A binder for this site has to satisfy two kinds of surface at once. The target's helices offer greasy Phe78 beside polar Asn69, Gln70 and Gln75, with acidic Asp66 and the amine of Lys79 close by. Its strands place basic Lys4 near acidic Glu94 and Asp96. The target is an ABM domain-containing protein from Bacillales, and the binder is a nanobody, whose three CDR loops make the contacts. No measured affinities support the comparisons below: structures and rankings alike are computed.

Target sequence: MFVKVYQYHIQKNKVDEYLAIQEKASEIYGRHLDFHTMYLNSKDDATKWIEISRYKDENEYQKSMDMINQQEEIQELFKAFQSLLVTDKSEISEEDFIEKKEKYTF

Starting nanobody, the first template: QVQLQESGGGSVQAGGSLKLSCAASGRPLLTYAIGWFRQAPGQDREFVATISRFGLTKYADSVKGRFTISRDNAKNTGYLQMNSLKPEDTAVYYCAASAGDSSIDASNYPYWGQGTQVTVSS

The two are predicted to dock like this:
């Protein structure tokens, strides 16, 4: 599995708008590729979020993202997302991983 | 469908500065990574700098600390500020864009400008 981890800060009073943007974006992405995403809010900093997305194949991810991100609707959602970032914490971190092992107990 | 046009190249003395621009048309760059590459005569095209759609930057070791990549999404334009220029920086500079991730690998960029000449004299 190819895994992307994003970290960013969302204004505390904008969480509902943030989740609505993510839901709408996920519907569009799901038309083009298979993925699994978790949206995590920090227990220590209510503005801090971690987004973890898992994809089957990096090459298919790259092709699909090139097609998806050209769409006007996705560009408007991305612009809306950026408007929800905390002004002095607007930097987004991004790191790529290869999933080596997965284990479930529940 | 993204069209890129570089500008801001020219001749400068060693130690001087230039700022390159990469104007995009056809589609907004907002969700695109922007890359700068360069090619000197008789050399392979080499990576210079890239900026992700989120603003994360990477630089070639040869330019780190001297060059700064930036973007202005409202103007649909990427920039490369080049300071402390050396004769070894003489090349044609190319802007590139990808709607995927930013990369140091030129093959990951489907969209390219025509290039702008930068000449740094001793």

Residues are numbered sequentially along each chain. In the modelled starting complex, the binder's CDR1 lies along the helices through Arg27, Leu30 and Thr31. CDR2 brings Arg53, Phe54 and Leu56 to Phe78 and the strands. CDR3 adds Ala99, Asp101 and Tyr111.

Variant 1: CDR1, position 30

Q: What happens when the binder's Leu30 becomes phenylalanine, L30F?

A: The variant underperforms the template in silico, so the template stays as it is. Leu30 rests against the target's Phe78 and Lys79. The model gives no trustworthy placement for Phe30, so its new contacts are unknown. One inference is that the larger aromatic ring suits this spot less well than leucine.

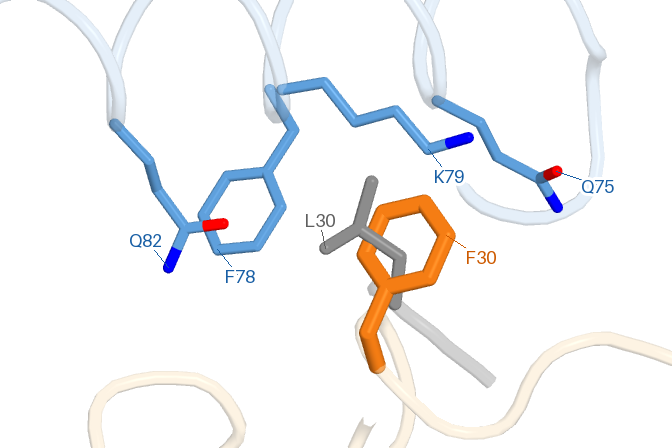
The L30F mutation near the target's Gln75, Phe78, Lys79 and Gln82, with the old side chain gray, the new one orange and the target's residues blue. Dashes in these pictures mark polar contacts in a single prediction; some don't hold up in repeat predictions, and the text doesn't count them.

Variant 2: CDR3, position 99

Q: Ala99 is a small residue in CDR3. How does A99H fare?

A: In silico, it underperforms, and the template is kept. Ala99 sits against the target's Asp66 and Asn69, and its backbone hydrogen-bonds to both. Where His99 would settle is uncertain. Its extra bulk may disturb a close backbone contact, though the model cannot show this directly.

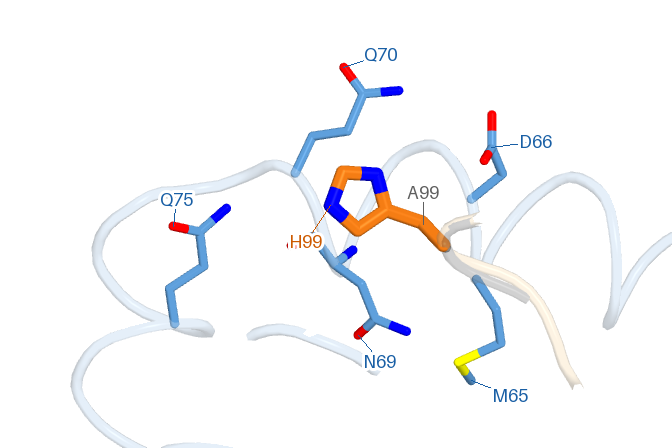
The A99H mutation near the target's Met65, Asp66, Asn69, Gln70 and Gln75.

Variant 3: CDR2 and CDR3, positions 53 and 106

Q: Two mutations arrive together, R53I/A106S. Does the pair improve on the template?

A: No, the pair underperforms in silico and neither mutation is carried forward. The binder's Arg53 hydrogen-bonds to the target's Asn69 and lies against Phe78, whereas Ala106 has no lasting contact with the target. Isoleucine cannot replace the hydrogen bond, which may contribute to the loss. Still, neither new side chain is placed reliably, and the pair cannot be separated.

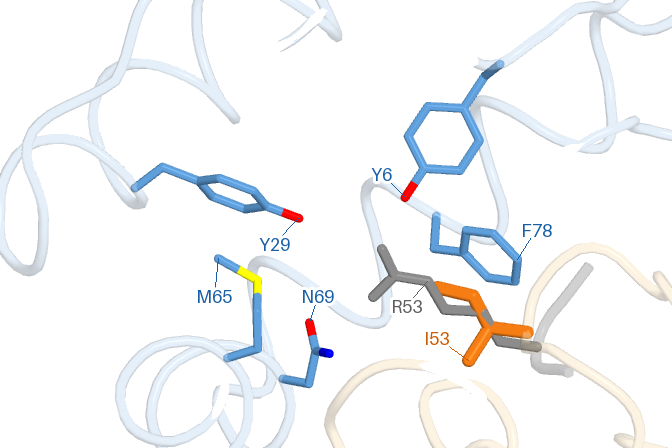
The R53I mutation near the target's Tyr6, Tyr29, Met65, Asn69 and Phe78.

Variant 4: CDR1 and CDR2, positions 28, 31 and 53

Q: What does the triple variant P28S/T31F/R53I do?

A: It, too, underperforms in silico, leaving the template unchanged. Pro28 only grazes the target's Gln75. Thr31 does more: its side chain hydrogen-bonds to Gln75 and to the backbone of Asn69, and it also touches Phe78. Arg53 bonds to Asn69. Phenylalanine and isoleucine have no side-chain hydrogen-bonding groups, so lost polar contacts are a plausible cause. The new positions are unresolved, and blame cannot be divided among the three.

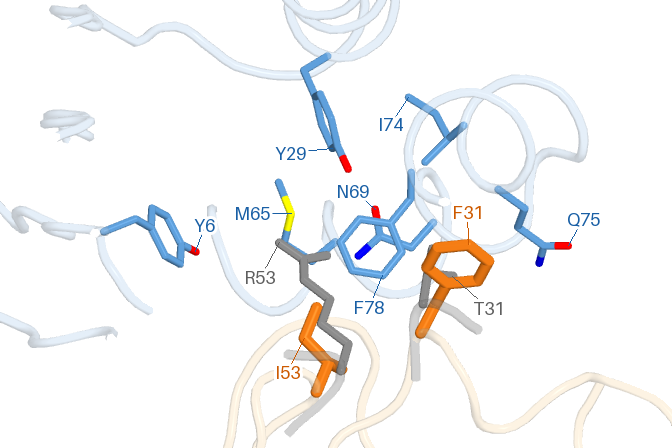
The T31F and R53I mutations near the target's Tyr6, Tyr29, Met65, Asn69, Ile74, Gln75 and Phe78.

Variant 5: CDR1 and CDR3, positions 32, 99 and 101

Q: How does the template respond to Y32L/A99R/D101N?

A: This variant underperforms by a wide margin in silico, and the template stands. Tyr32 has only a light touch on the target's Gln70 and Gln75. Ala99 holds its backbone bonds to Asp66 and Asn69. Asp101 forms a salt bridge with Lys4 and a hydrogen bond with Tyr61, yet lies near the like-charged Glu94 and Asp96. Neutral asparagine gives up the charge attraction to Lys4, which may be part of the cost. The combination hides each mutation's share, and the replacements have no dependable pose.

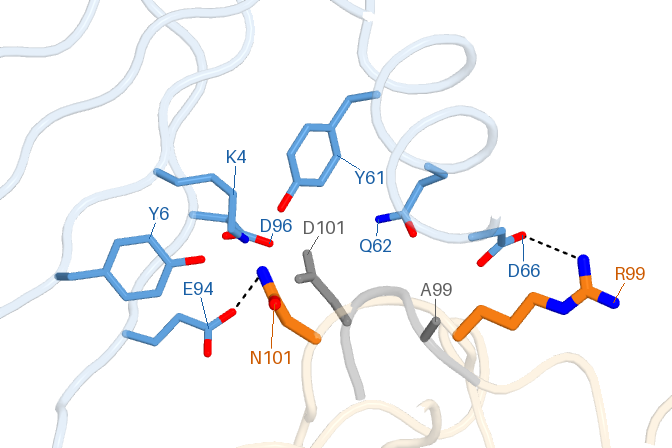
The D101N and A99R mutations near the target's Lys4, Tyr6, Tyr61, Gln62, Asp66, Glu94 and Asp96.

Variant 6: CDR1, position 31

Q: Thr31 is replaced by a longer polar residue, T31Q. Is it a useful exchange?

A: Not by prediction: the variant underperforms the template, which is retained. Thr31 makes its hydrogen bonds to the target's Asn69 backbone and Gln75 while touching Phe78. Glutamine keeps the polarity but is larger, so size may be the difficulty. Its modelled position is too uncertain to confirm that.

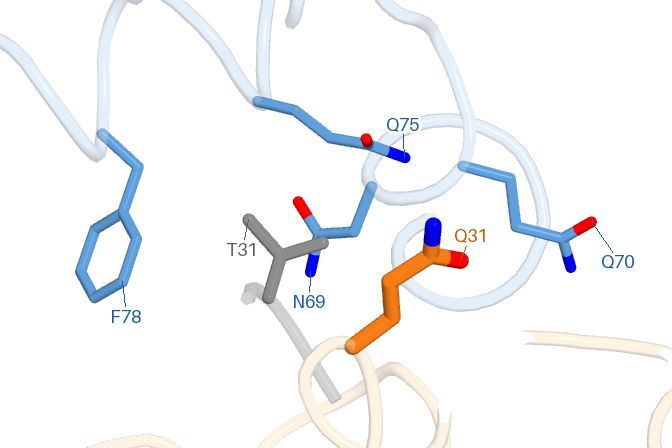
The T31Q mutation near the target's Asn69, Gln70, Gln75 and Phe78.

Variant 7: CDR3, position 110

Q: What changes when Pro110 becomes leucine, P110L?

A: The variant outperforms the template in silico and becomes the new template, carrying Leu110. Pro110 makes only slight contact with the target's Asp66; Leu110 rests firmly against it. Elsewhere, the binder's Arg27 exchanges a hydrogen bond to the Gln70 backbone for a salt bridge with Asp66. Thr31 now bonds to Asn69 through both its backbone and its side chain, while Ala99 loses its backbone bond to Asp66. The larger side chain's fuller contact is a reasonable, if partial, explanation.

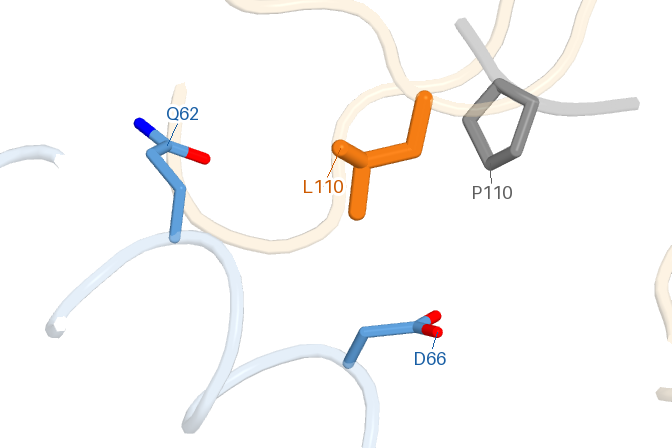
The P110L mutation near the target's Gln62 and Asp66.

Variant 8: CDR2 and CDR3, positions 53, 56 and 100

Q: Where does R53K/L56D/G100A leave the design?

A: Far behind: it strongly underperforms in silico, and the template with Leu110 is kept. In that template, Arg53 hydrogen-bonds to the target's Tyr6 and covers Phe78. Leu56 lies against Ser93 and Glu94, and the backbone of Gly100 bonds to Gln62. Asp56 would bring negative charge towards Glu94, a likely source of repulsion. None of the three new residues is confidently placed, however, and their effects remain entangled.

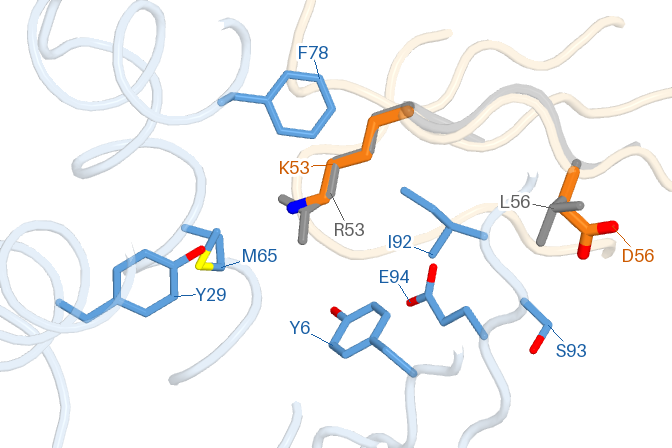
The R53K and L56D mutations near the target's Tyr6, Tyr29, Met65, Phe78, Ile92, Ser93 and Glu94.

Variant 9: CDR2 and CDR3, positions 53 and 99

Q: Can the template accept R53P/A99F?

A: The prediction says no, and by a large margin; this variant underperforms and is set aside. Arg53 holds the target's Tyr6 and Phe78. Ala99 touches Met65 and Asp66, with its backbone bonded to Asn69. Proline lacks arginine's charged, hydrogen-bonding side chain, a possible reason for part of the drop. Phe99 also adds bulk, and with both poses unclear the damage cannot be assigned.

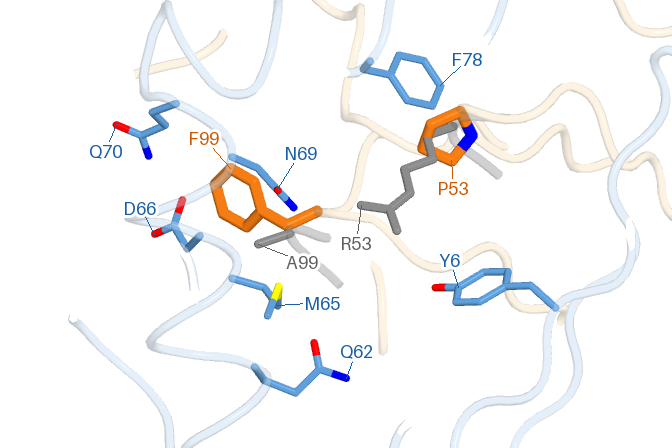
The A99F and R53P mutations near the target's Tyr6, Gln62, Met65, Asp66, Asn69, Gln70 and Phe78.

Variant 10: CDR1, positions 27 and 30

Q: What is the effect of R27L/L30K?

A: In silico the variant underperforms, so both original residues remain. Leu27 still touches the target's Gln70 but cannot keep Arg27's salt bridge with Asp66. Lys30 retains contact with Gln75 and loses Phe78 and Lys79. There are gains nearby: Pro28 reaches Gln70, and the side chains of Thr31 and Tyr32 bond to the backbones of Asn69 and Asp66. They do not rescue the ranking. Losing the charge pair at Asp66 may matter, but the two mutations are not tested apart.

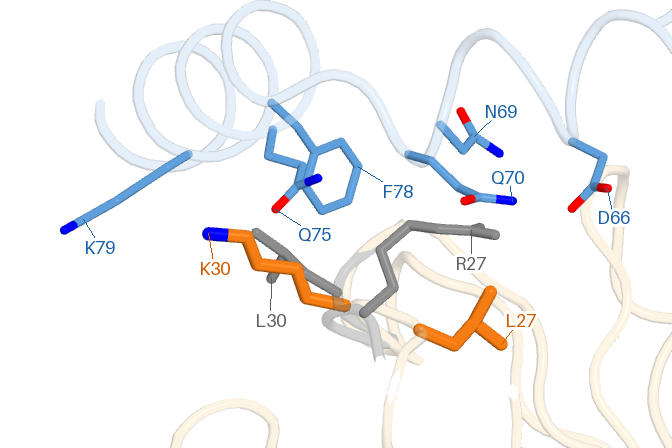
The L30K and R27L mutations near the target's Asp66, Asn69, Gln70, Gln75, Phe78 and Lys79.

Variant 11: CDR3, position 101

Q: D101R reverses the charge at this position. How does it rank?

A: It outperforms the template in silico, and Arg101 joins Leu110 in the new one. Asp101 pairs with the target's Lys4 but sits close to Glu94 and Asp96, which share its negative charge. Arg101 instead forms salt bridges with Glu58 and Asp96 and lies against Phe2. Thr31 loses its contact with Gln75. A positive side chain plausibly suits this largely acidic patch better.

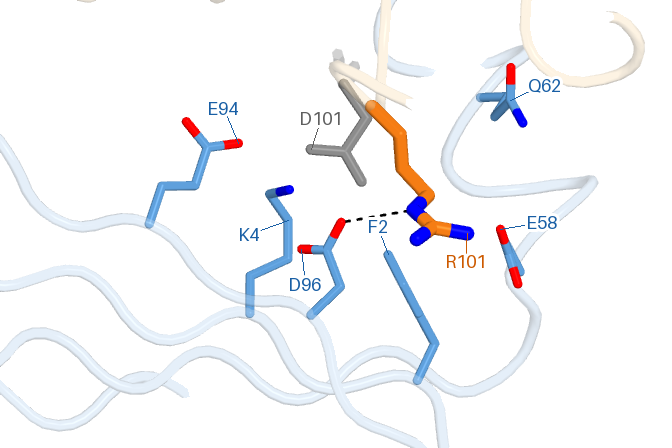
The D101R mutation near the target's Phe2, Lys4, Glu58, Gln62, Glu94 and Asp96.

Variant 12: CDR1 and CDR2, positions 28 and 53

Q: Does P28N/R53K help or hurt?

A: The pair outperforms the template in silico, and both mutations are carried forward. The contacts offer no simple reason. Asn28 touches the target's Gln75 less than Pro28 does, and Lys53 gives up Arg53's hydrogen bond to Tyr6 while staying against Phe78. Meanwhile the binder's Leu56 gains contact with Ile92 and Ser93. Which mutation helps, or whether both do, is unresolved.

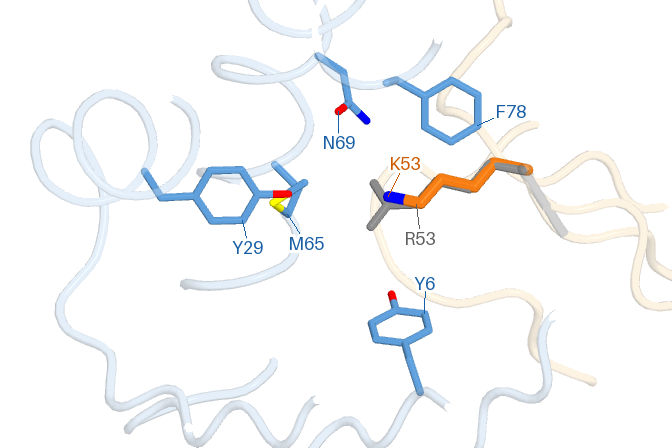
The R53K mutation near the target's Tyr6, Tyr29, Met65, Asn69 and Phe78.

Variant 13: CDR1, CDR2 and CDR3, positions 30, 56 and 110

Q: Three mutations come at once in L30Q/L56M/L110I. What is the result?

A: Computed ranking again favors the change: the variant outperforms, and all three mutations enter the template. Gln30 keeps contact with the target's Phe78 and Lys79 and adds hydrogen bonds to the side chain and backbone of Gln75, as its polar side chain allows. Met56 stays on Ser93 and Glu94 but leaves Ile92. Ile110 covers Gln62 and Asp66 just as Leu110 does. Thr31 also bonds to Gln75, the Ala99 backbone switches from Asn69 to Gln62, and Arg101 touches Glu58 without its former salt bridge there. The new bonds may help, but the gain belongs to the set.

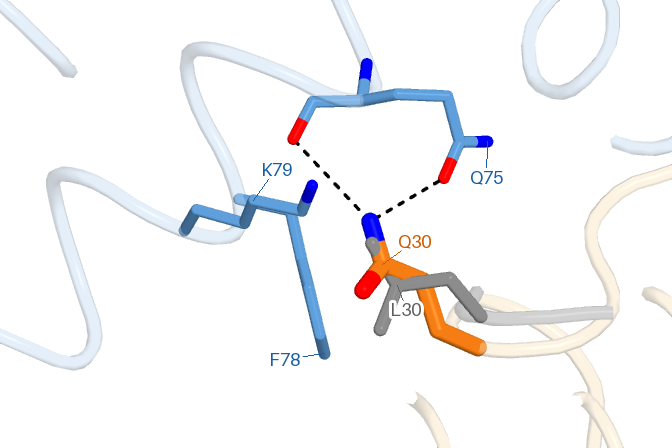
The L30Q mutation near the target's Gln75, Phe78 and Lys79.

Variant 14: CDR3, position 100

Q: How does G100F, which puts a large aromatic in place of glycine, compare?

A: It performs on a par with the template in silico, so the template is not replaced. Phe100 spreads over the target's Phe2, Glu58, Tyr61 and Gln62, and its backbone bonds to Lys4 as well as Gln62. In exchange, Arg101 loses contact with Phe2 and Glu58, and Tyr32 loses its bond to the Asp66 backbone. Gains and losses may offset each other.

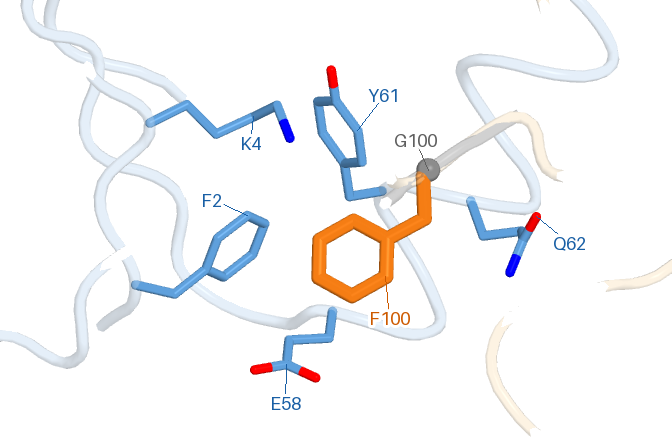
The G100F mutation near the target's Phe2, Lys4, Glu58, Tyr61 and Gln62.

Variant 15: CDR3, positions 110 and 111

Q: What if the aromatic residue shifts by one place, as in I110Y/Y111G?

A: The variant underperforms in silico, and the template keeps Ile110 and Tyr111. Tyr110 does hydrogen-bond to the target's Asp66, but loses Ile110's contact with Gln62. Gly111 has no side chain to replace Tyr111's contact and hydrogen bond at Asp66, a probable weakness. Tyr32 also loses its bond to the Asp66 backbone, although Arg101 regains a salt bridge with Glu58 and the Gly100 backbone reaches Lys4. The mutations are not separated.

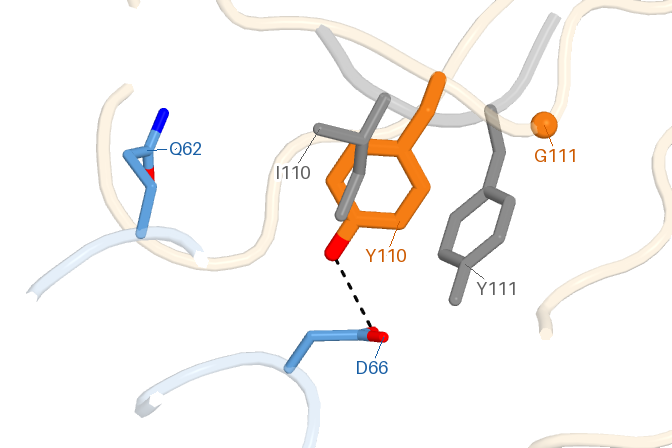
The I110Y and Y111G mutations near the target's Gln62 and Asp66.

Variant 16: CDR1, position 30

Q: Gln30 now gives way to a greasy residue, Q30I. Does the ranking move?

A: It moves down: the variant underperforms in silico, and Gln30 stays. Ile30 still touches the target's Gln75, Phe78 and Lys79, but cannot make Gln30's side-chain hydrogen bonds to Gln75. Thr31 loses its bond to Gln75 too. New bonds appear elsewhere, including one from Asn108 to Gln62 and a salt bridge from Arg101 to Glu58, without compensating. Here a single mutation supports the value of polarity at position 30.

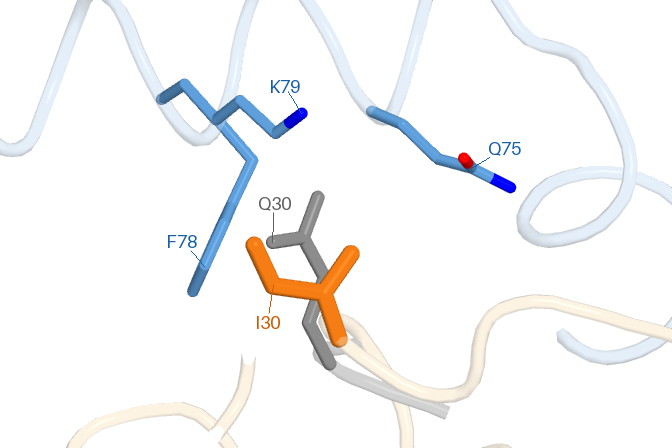
The Q30I mutation near the target's Gln75, Phe78 and Lys79.

The overall best

The best-ranked design is the template formed by L30Q/L56M/L110I, which far outperforms the starting nanobody in silico. Relative to that start, it carries P28N/L30Q/R53K/L56M/D101R/P110I.

Final nanobody: QVQLQESGGGSVQAGGSLKLSCAASGRNLQTYAIGWFRQAPGQDREFVATISKFGMTKYADSVKGRFTISRDNAKNTGYLQMNSLKPEDTAVYYCAASAGRSSIDASNYIYWGQGTQVTVSS

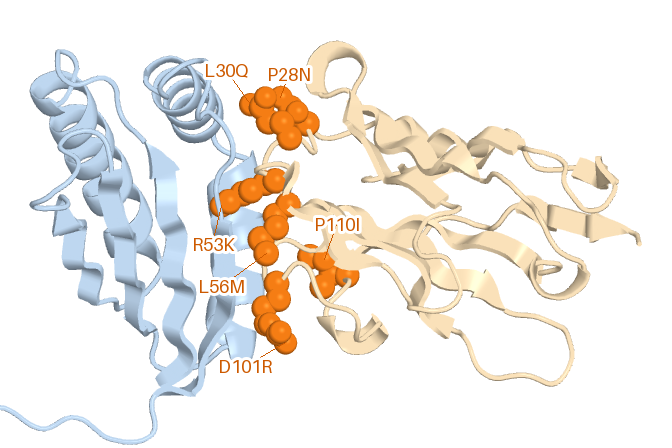
The whole final complex, with the target pale blue, the binder pale orange and the side chains that differ from the start shown as orange spheres.

What this target asks of a binder

The predictions favor a CDR1 that meets the helices with matched polarity. Position 30 does best with glutamine, which bonds to the target's Gln75 while covering Phe78; isoleucine there ranks lower. Threonine at 31 is worth keeping, since glutamine ranks worse and phenylalanine appears only in a losing combination. Arg27 pairs with Asp66, though its removal is tested only alongside another mutation.

In CDR2, Phe54 lies across Phe78 and Ile92 and is never varied. Lysine at 53 appears in both a winning and a losing combination, so it is workable rather than proven. Methionine at 56 belongs to a winning set, while aspartate, near the target's Glu94, belongs to a losing one.

In CDR3, position 99 favors small alanine: histidine ranks worse alone, and arginine and phenylalanine fall within losing combinations. Position 101 favors arginine, facing Asp96 and Glu58. Position 110 favors a greasy side chain over proline, with leucine the clearest case. Tyr111 is best left in place, with the caution that its loss is tested only in a pair. Above all, avoid bulk at 99 and negative charge beside the acidic strand residues.